Interviewer: The target is prefoldin subunit beta from Bacillota, possibly a single domain of it, and the starting design is a minibinder.

Target sequence: MLEEKDLQAIAQLMEKQKQEIMSETKGLLSQQKQEILDETTQRMKVLLDTEVTPKFNLLAENQKIMLDKLAPKSELEELRSEVSVLKLAIRSINQEIAELKKAQ

Starting binder sequence: MSDEEEREEDREEESLERLLEAFLRLLRRVHRRHKELLKRHPSDENEELRAPLESMVDTTEELIEIFERLNEMARRRRRRRRRRRRRRRRR

The predicted pose of the binder on its target:
Amino acid sequence: MLEEKDLQAIAQLMEKQKQEIMSETKGLLSQQKQEILDETTQRMKVLLDTEVTPKFNLLAENQKIMLDKLAPKSELEELRSEVSVLKLAIRSINQEIAELKKAQ
Amino acid sequence: MSDEEEREEDREEESLERLLEAFLRLLRRVHRRHKELLKRHPSDENEELRAPLESMVDTTEELIEIFERLNEMARRRRRRRRRRRRRRRRR
């Protein structure tokens, strides 16, 4: 049969263990969230490099084919200009993603 | 992370999201204009133009889907970061 002081000592130990577990869990959750943020930035860069860039190159090549085979029309030249703007915007997006990785 | 680093990261995230949204608006316009070109150039008169024009329509559609995904990834990243920051401030 446990004495009252033994029960109080056990309760104090359990409270200390609870507080330690809560503190360690909080720390692990914070680290895990930072790793998820880093991974998301890396996934964006991979998606840009492996899927966006080749598809955009294909788009530009097909537009060049159309312009080479047709007498230029102002509408086709406007689309060519818009595609060029998209190419520059991809560079800006890559730079912004790199800035986010540096802030990590 | 210092408060100054968090404010700079907020500015960078907002800049990225604005760029992605502007890119999507332009990309959707480009996609629509390629579709209109495809309608105005029926296959019976411009066979050699049809394949590259169809490829351009398909490619811009795929790019729209990819950039919608990128935009959602950026928004989810910002929401996760804001939730982490709120928990720190409540301490």

Where does the binder sit?

Designer: Along the target's helices. Binder helix 1 follows the target from about E75 to A103, and helix 2 covers target K33 to L70. Every structure and outcome we discuss is a computed prediction, plausible but unverified by measurement. Each mutant is made from the best design so far, the working design, and compared with it.

Interviewer: Would L49F bind better or worse than the starting design?

Designer: Worse, by prediction. On helix 2, the leucine rests against target M66, K69 and L70. Phenylalanine keeps M66 and L70 but loses K69, so the ring may be too bulky for this spot.

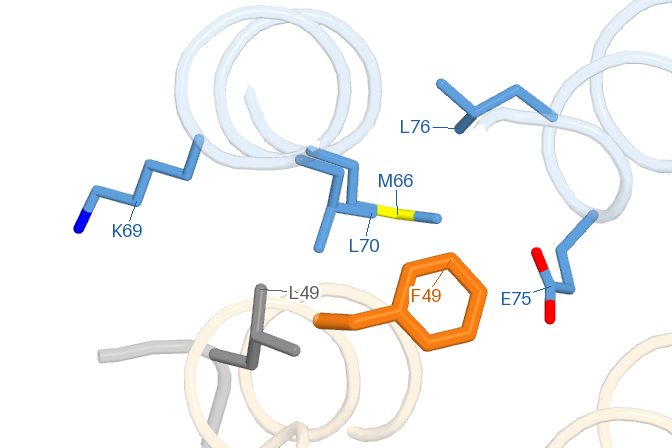
L49F is shown with the old side chain in gray, the new one in orange, and target residues including M66, K69 and L70 in blue. Each close-up shows one of several predicted models, with close polar atoms joined by dashes; the text counts only contacts that most of the models share.

Interviewer: Is V30D/L53I deleterious to binding?

Designer: Yes, it is predicted to be deleterious. The valine on helix 1 touches target E82, whereas aspartate finds no lasting partner, perhaps because the acids repel. Isoleucine keeps the leucine's contact with target M66. That casts suspicion on V30D without isolating it.

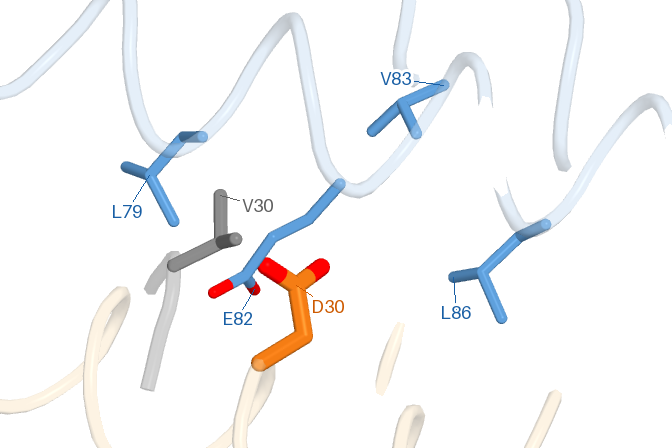
V30D is shown with target L79, E82, V83 and L86.

Interviewer: Is E9L/R84D enhancing, neutral or detrimental for affinity?

Designer: Neutral, in the model. Binder position 9 trades target A103 for Q104, and position 84 gives up target K33 and a hydrogen bond to Q34. These contacts lie at opposite edges of the interface and seem to matter little.

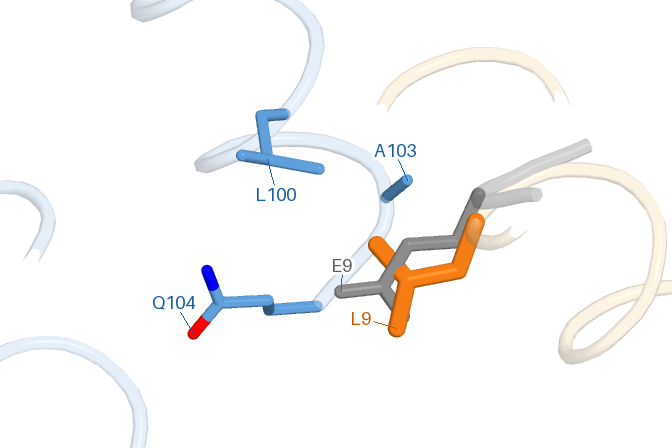
E9L is shown with target L100, A103 and Q104.

Interviewer: True or false: E12D changes binding very little.

Designer: True, as computed. The shorter acid no longer touches target E99 and L100, but it also withdraws from the negative charge of E99, while staying near E96. Lost packing and eased repulsion may cancel.

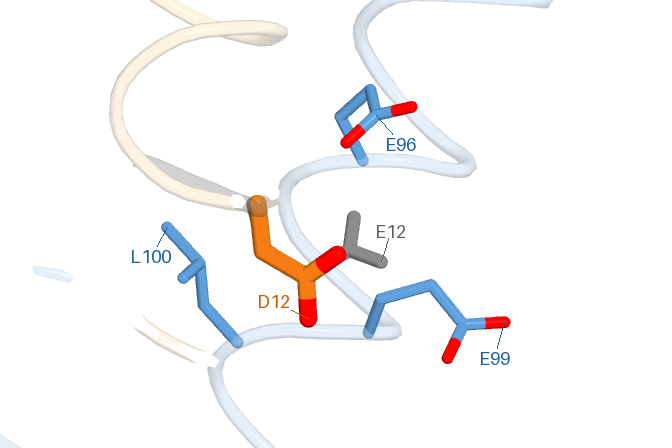
E12D is shown with target E96, E99 and L100.

Interviewer: Does R91Y hurt binding?

Designer: No, predicted binding is essentially unchanged. This is the tip of the binder's tail, where neither side chain holds a steady contact with the target.

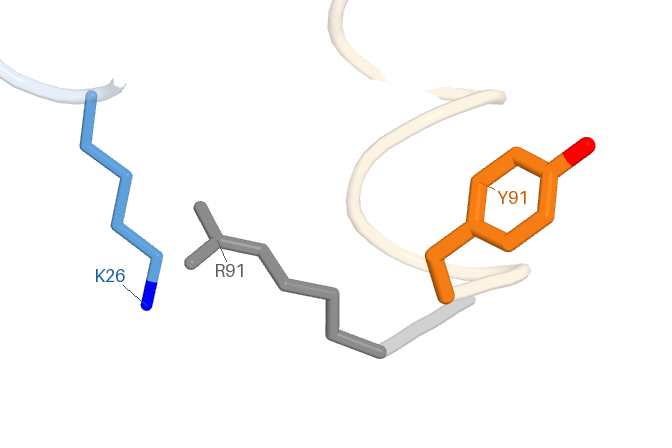
R91Y is shown with target K26.

Interviewer: Does L26F/M73F make the association less stable?

Designer: Yes, it is expected to be far less stable. Binder L26 lies against target E82, V85 and L86, and binder M73 against target R43 and M44. The mutant cannot be placed reliably, so its contacts are unknown. Either rigid ring might crowd the interface.

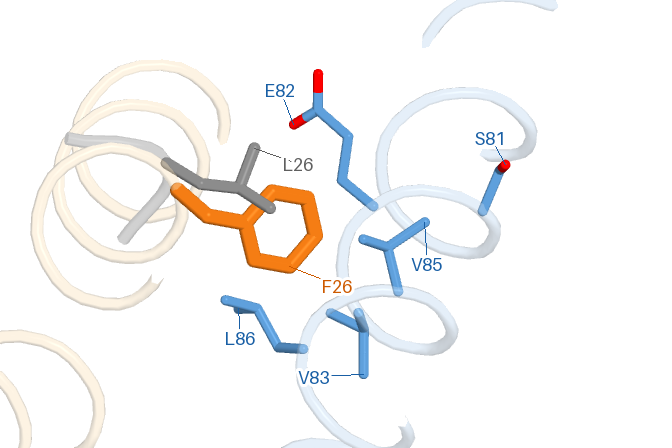
L26F is overlaid on the earlier design's pose, with target E82, V85 and L86.

Interviewer: Would L16M/V30I bind better or worse than the working design?

Designer: Worse, the model suggests, and the binder shifts. Its position 16 leaves target E96 and I97 and only grazes L28 and Q31, while its position 30 moves from target E82 to Q17. The contacts don't explain why such mild replacements relocate helix 1.

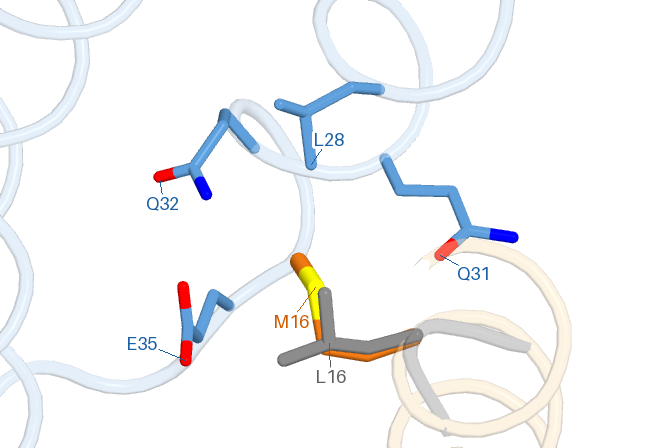
L16M is shown with target L28 and Q31, the old binder overlaid on the new pose.

Interviewer: Is E13N/R29Q deleterious?

Designer: Yes, deleterious to predicted binding. Binder E13 touches target L100, and binder R29 forms a salt bridge with target E82. Neither new amide keeps a steady contact. Losing the charge pair is a plausible cause, though either replacement could contribute.

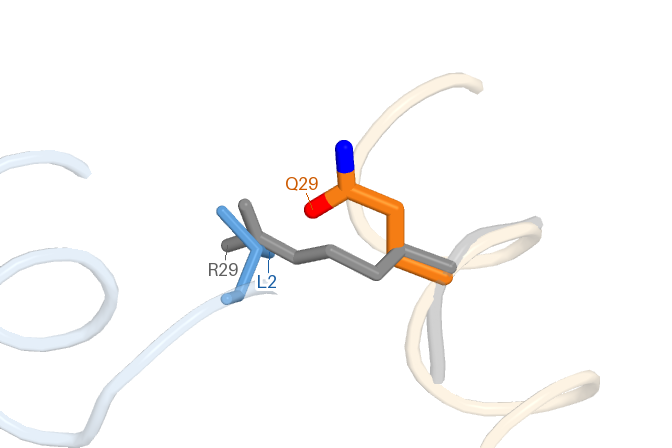
R29Q is shown with target L2, the old binder overlaid on the new pose.

Interviewer: How would you classify E13Q/L20F: enhancing, neutral or detrimental?

Designer: Neutral for modelled affinity. Phenylalanine keeps the leucine's contact with target I93 and also reaches M44, while glutamine only brushes target L100. Helix 1 loses some packing elsewhere, which may offset the ring's added reach.

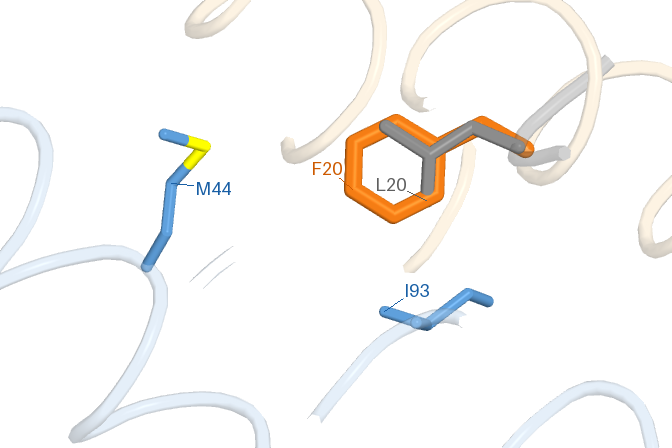
L20F is shown with target M44 and I93.

Interviewer: True or false: P52N/M73E makes little difference.

Designer: False; predicted binding deteriorates. Proline touches target N62 and M66, and asparagine keeps only M66. Glutamate retains target M44, adds T40 and forms a salt bridge with R43. An exposed charge pair competes with water, so it may not repay the loss of nonpolar packing.

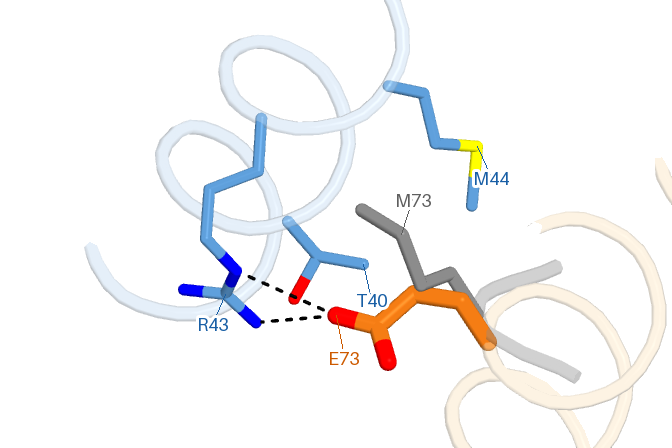
M73E is shown with target T40, R43 and M44.

Interviewer: Does L16R/V30L hurt binding?

Designer: Yes, it is predicted to hurt, and the pose moves. Arginine leaves target E96 and I97 for L28, Q31 and a salt bridge with E35. Binder position 30 goes from target E82 to L13. Binder L19 and L20 also lose target S92 and I93, and the new contacts apparently fail to compensate.

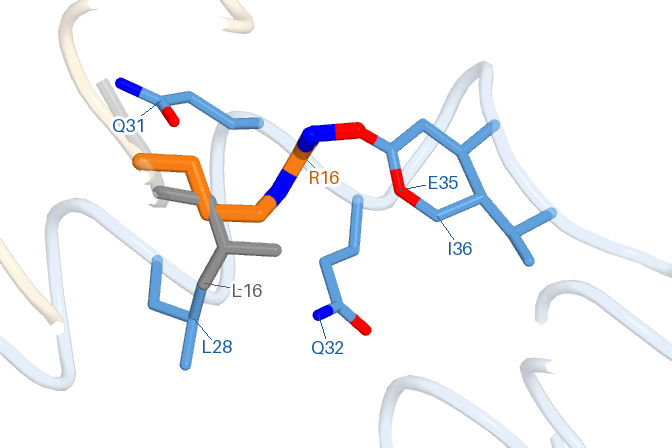
L16R is shown with target L28, Q31 and E35, the old binder overlaid on the new pose.

Interviewer: Does H34Y/L53I make the association less stable?

Designer: No, the modelled association becomes more stable, and this mutant replaces the starting binder as the working design. Histidine touches only target L79. Tyrosine keeps that, reaches target L59 and hydrogen-bonds to Q63, linking both stretches of the site with its ring and hydroxyl. Binder position 53 stays on target M66. The contacts point to tyrosine, but neither replacement appears alone.

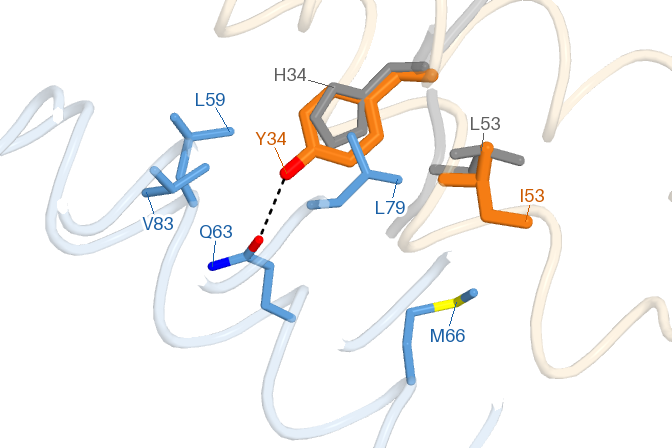
H34Y/L53I is shown with target L59, Q63, M66 and L79.

Interviewer: Would Y34D/P52A bind better or worse than this working design?

Designer: Far worse, by prediction, with a shifted pose. Aspartate loses all the tyrosine's partners and just skims target M66. Proline here touches target N62, I65 and M66, of which alanine keeps I65. A short acid probably cannot span the gap that tyrosine fills, though the lost proline may matter too.

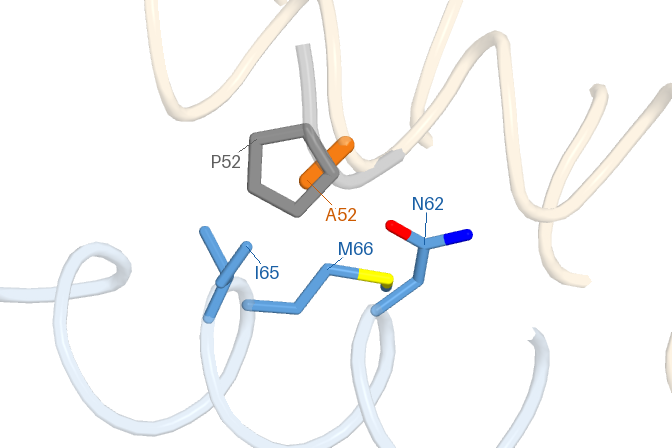
P52A is shown with target N62, I65 and M66, the old binder overlaid on the new pose.

Interviewer: Is E9K/L16K deleterious?

Designer: Yes, severely so in the prediction. Binder E9 normally meets target A103, and binder L16 meets target E96 and I97, but this mutant has no dependable placement. Putting a charge against nonpolar I97 could be costly, although the lysines' effects cannot be separated.

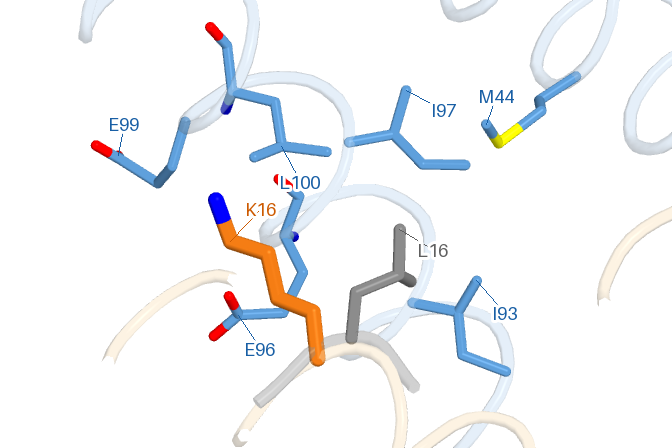
L16K is overlaid on the earlier design's pose, with target E96, I97 and L100.

Interviewer: Is I66Y enhancing, neutral or detrimental?

Designer: Strongly detrimental to computed affinity. The isoleucine on helix 2 leans on target K55. Tyrosine keeps that and adds target L47 and a hydrogen bond to E51, while binder E12, R77 and R80 lose some packing. The local gains don't explain the result; perhaps the large ring disturbs how the helix sits.

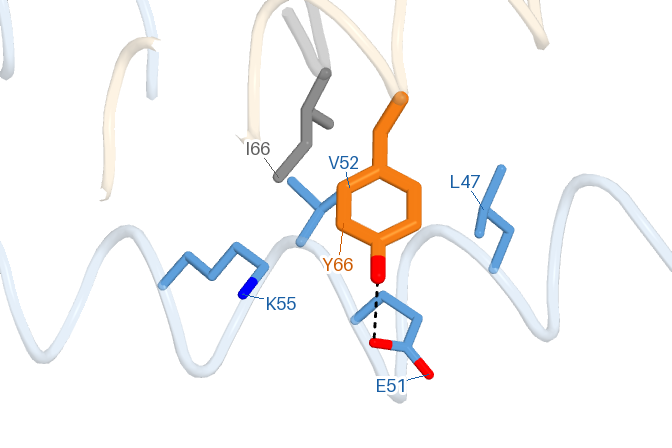
I66Y is shown with target L47, E51, V52 and K55.

Interviewer: True or false: M56N/L70I changes binding very little.

Designer: False; predicted binding improves, and both replacements join the working design. Methionine lies against target L59, N62, Q63 and M66. Asparagine gives up Q63 but hydrogen-bonds to target N62 and the backbone of L59. Binder position 70 keeps target M44, L47 and L48. The amide seems well matched to this partly polar patch, though isoleucine may share the credit.

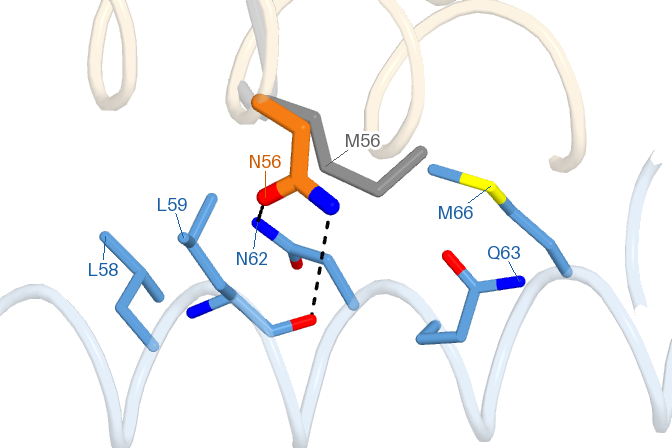
M56N is shown with target L59, N62, Q63 and M66.

Interviewer: Does L49A hurt binding?

Designer: No, it is predicted to help, and it is carried forward. Leucine at this point touches target M66 and L70, and alanine keeps only the latter. Reduced contact doesn't itself explain a gain, but together with L49F it suggests that a small side chain lets this end of helix 2 settle better.

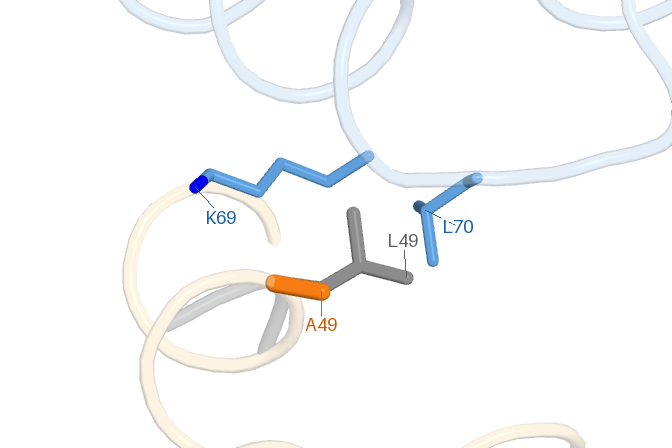
L49A is shown with target K69 and L70, the old binder overlaid on the new pose.

Interviewer: Does N56S/L63K make the association less stable?

Designer: Yes, far less stable in the model, so the working design stands. Serine keeps the hydrogen bond to target N62 but loses the asparagine's packing and backbone bond. Binder L63 nestles among target V52, K55, F56 and L59. Lysine loses F56 and L59 and, despite bonding to the backbone of target E51, brings its positive charge close to K55. Repulsion and lost packing probably both contribute.

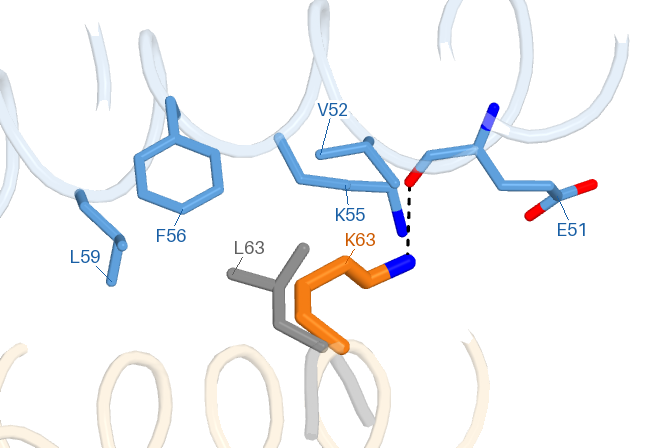
L63K is shown with target E51, V52, K55, F56 and L59.

Interviewer: Which design is best overall?

Designer: The one carrying H34Y/L49A/L53I/M56N/L70I. It is predicted to bind far better than the start, with a confidently modelled interface.

Its sequence: MSDEEEREEDREEESLERLLEAFLRLLRRVHRRYKELLKRHPSDENEEARAPIESNVDTTEELIEIFERINEMARRRRRRRRRRRRRRRRR

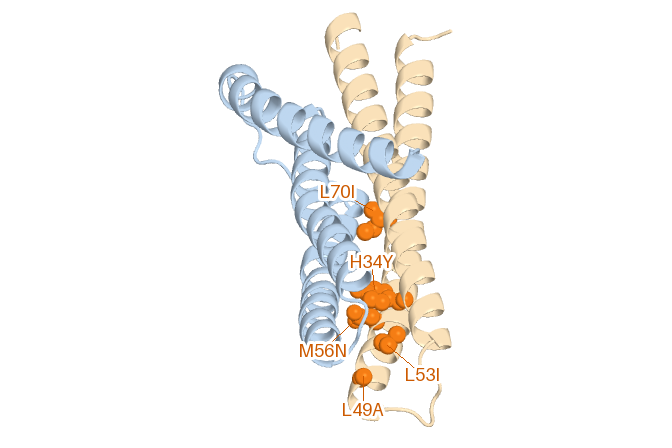
The whole final complex is shown with the target in pale blue, the binder in pale orange, and side chains that differ from the start as orange spheres.

Interviewer: What does this target want from a binder?

Designer: The predictions favor a nonpolar stripe on each helix. Binder L16, L19, L20, F23 and L26 cover target V85 to L100, while binder L63, F67, I70 and M73 cover target T40 to L59. Some of these are never varied, so their role is inferred from contacts alone.

Polar groups are favored where they have well-placed partners: binder Y34 with target Q63, binder N56 with target N62 and the L59 backbone, and binder R29, R33 and R40 with the acidic run of target E75, E78 and E82.

Single replacements give the clearest lessons on size: keep binder position 49 small, and prefer isoleucine to tyrosine at 66. Paired replacements suggest, less firmly, keeping binder L16, L26, V30, P52 and M73, and avoiding acids at 30 and 34 or positive charges at 16 and 63. The binder's tail tolerates the changes tried at 84 and 91. Across the interface, the predictions favor side chains that fit the existing pose, and a new hydrogen bond or salt bridge does not by itself make a better design.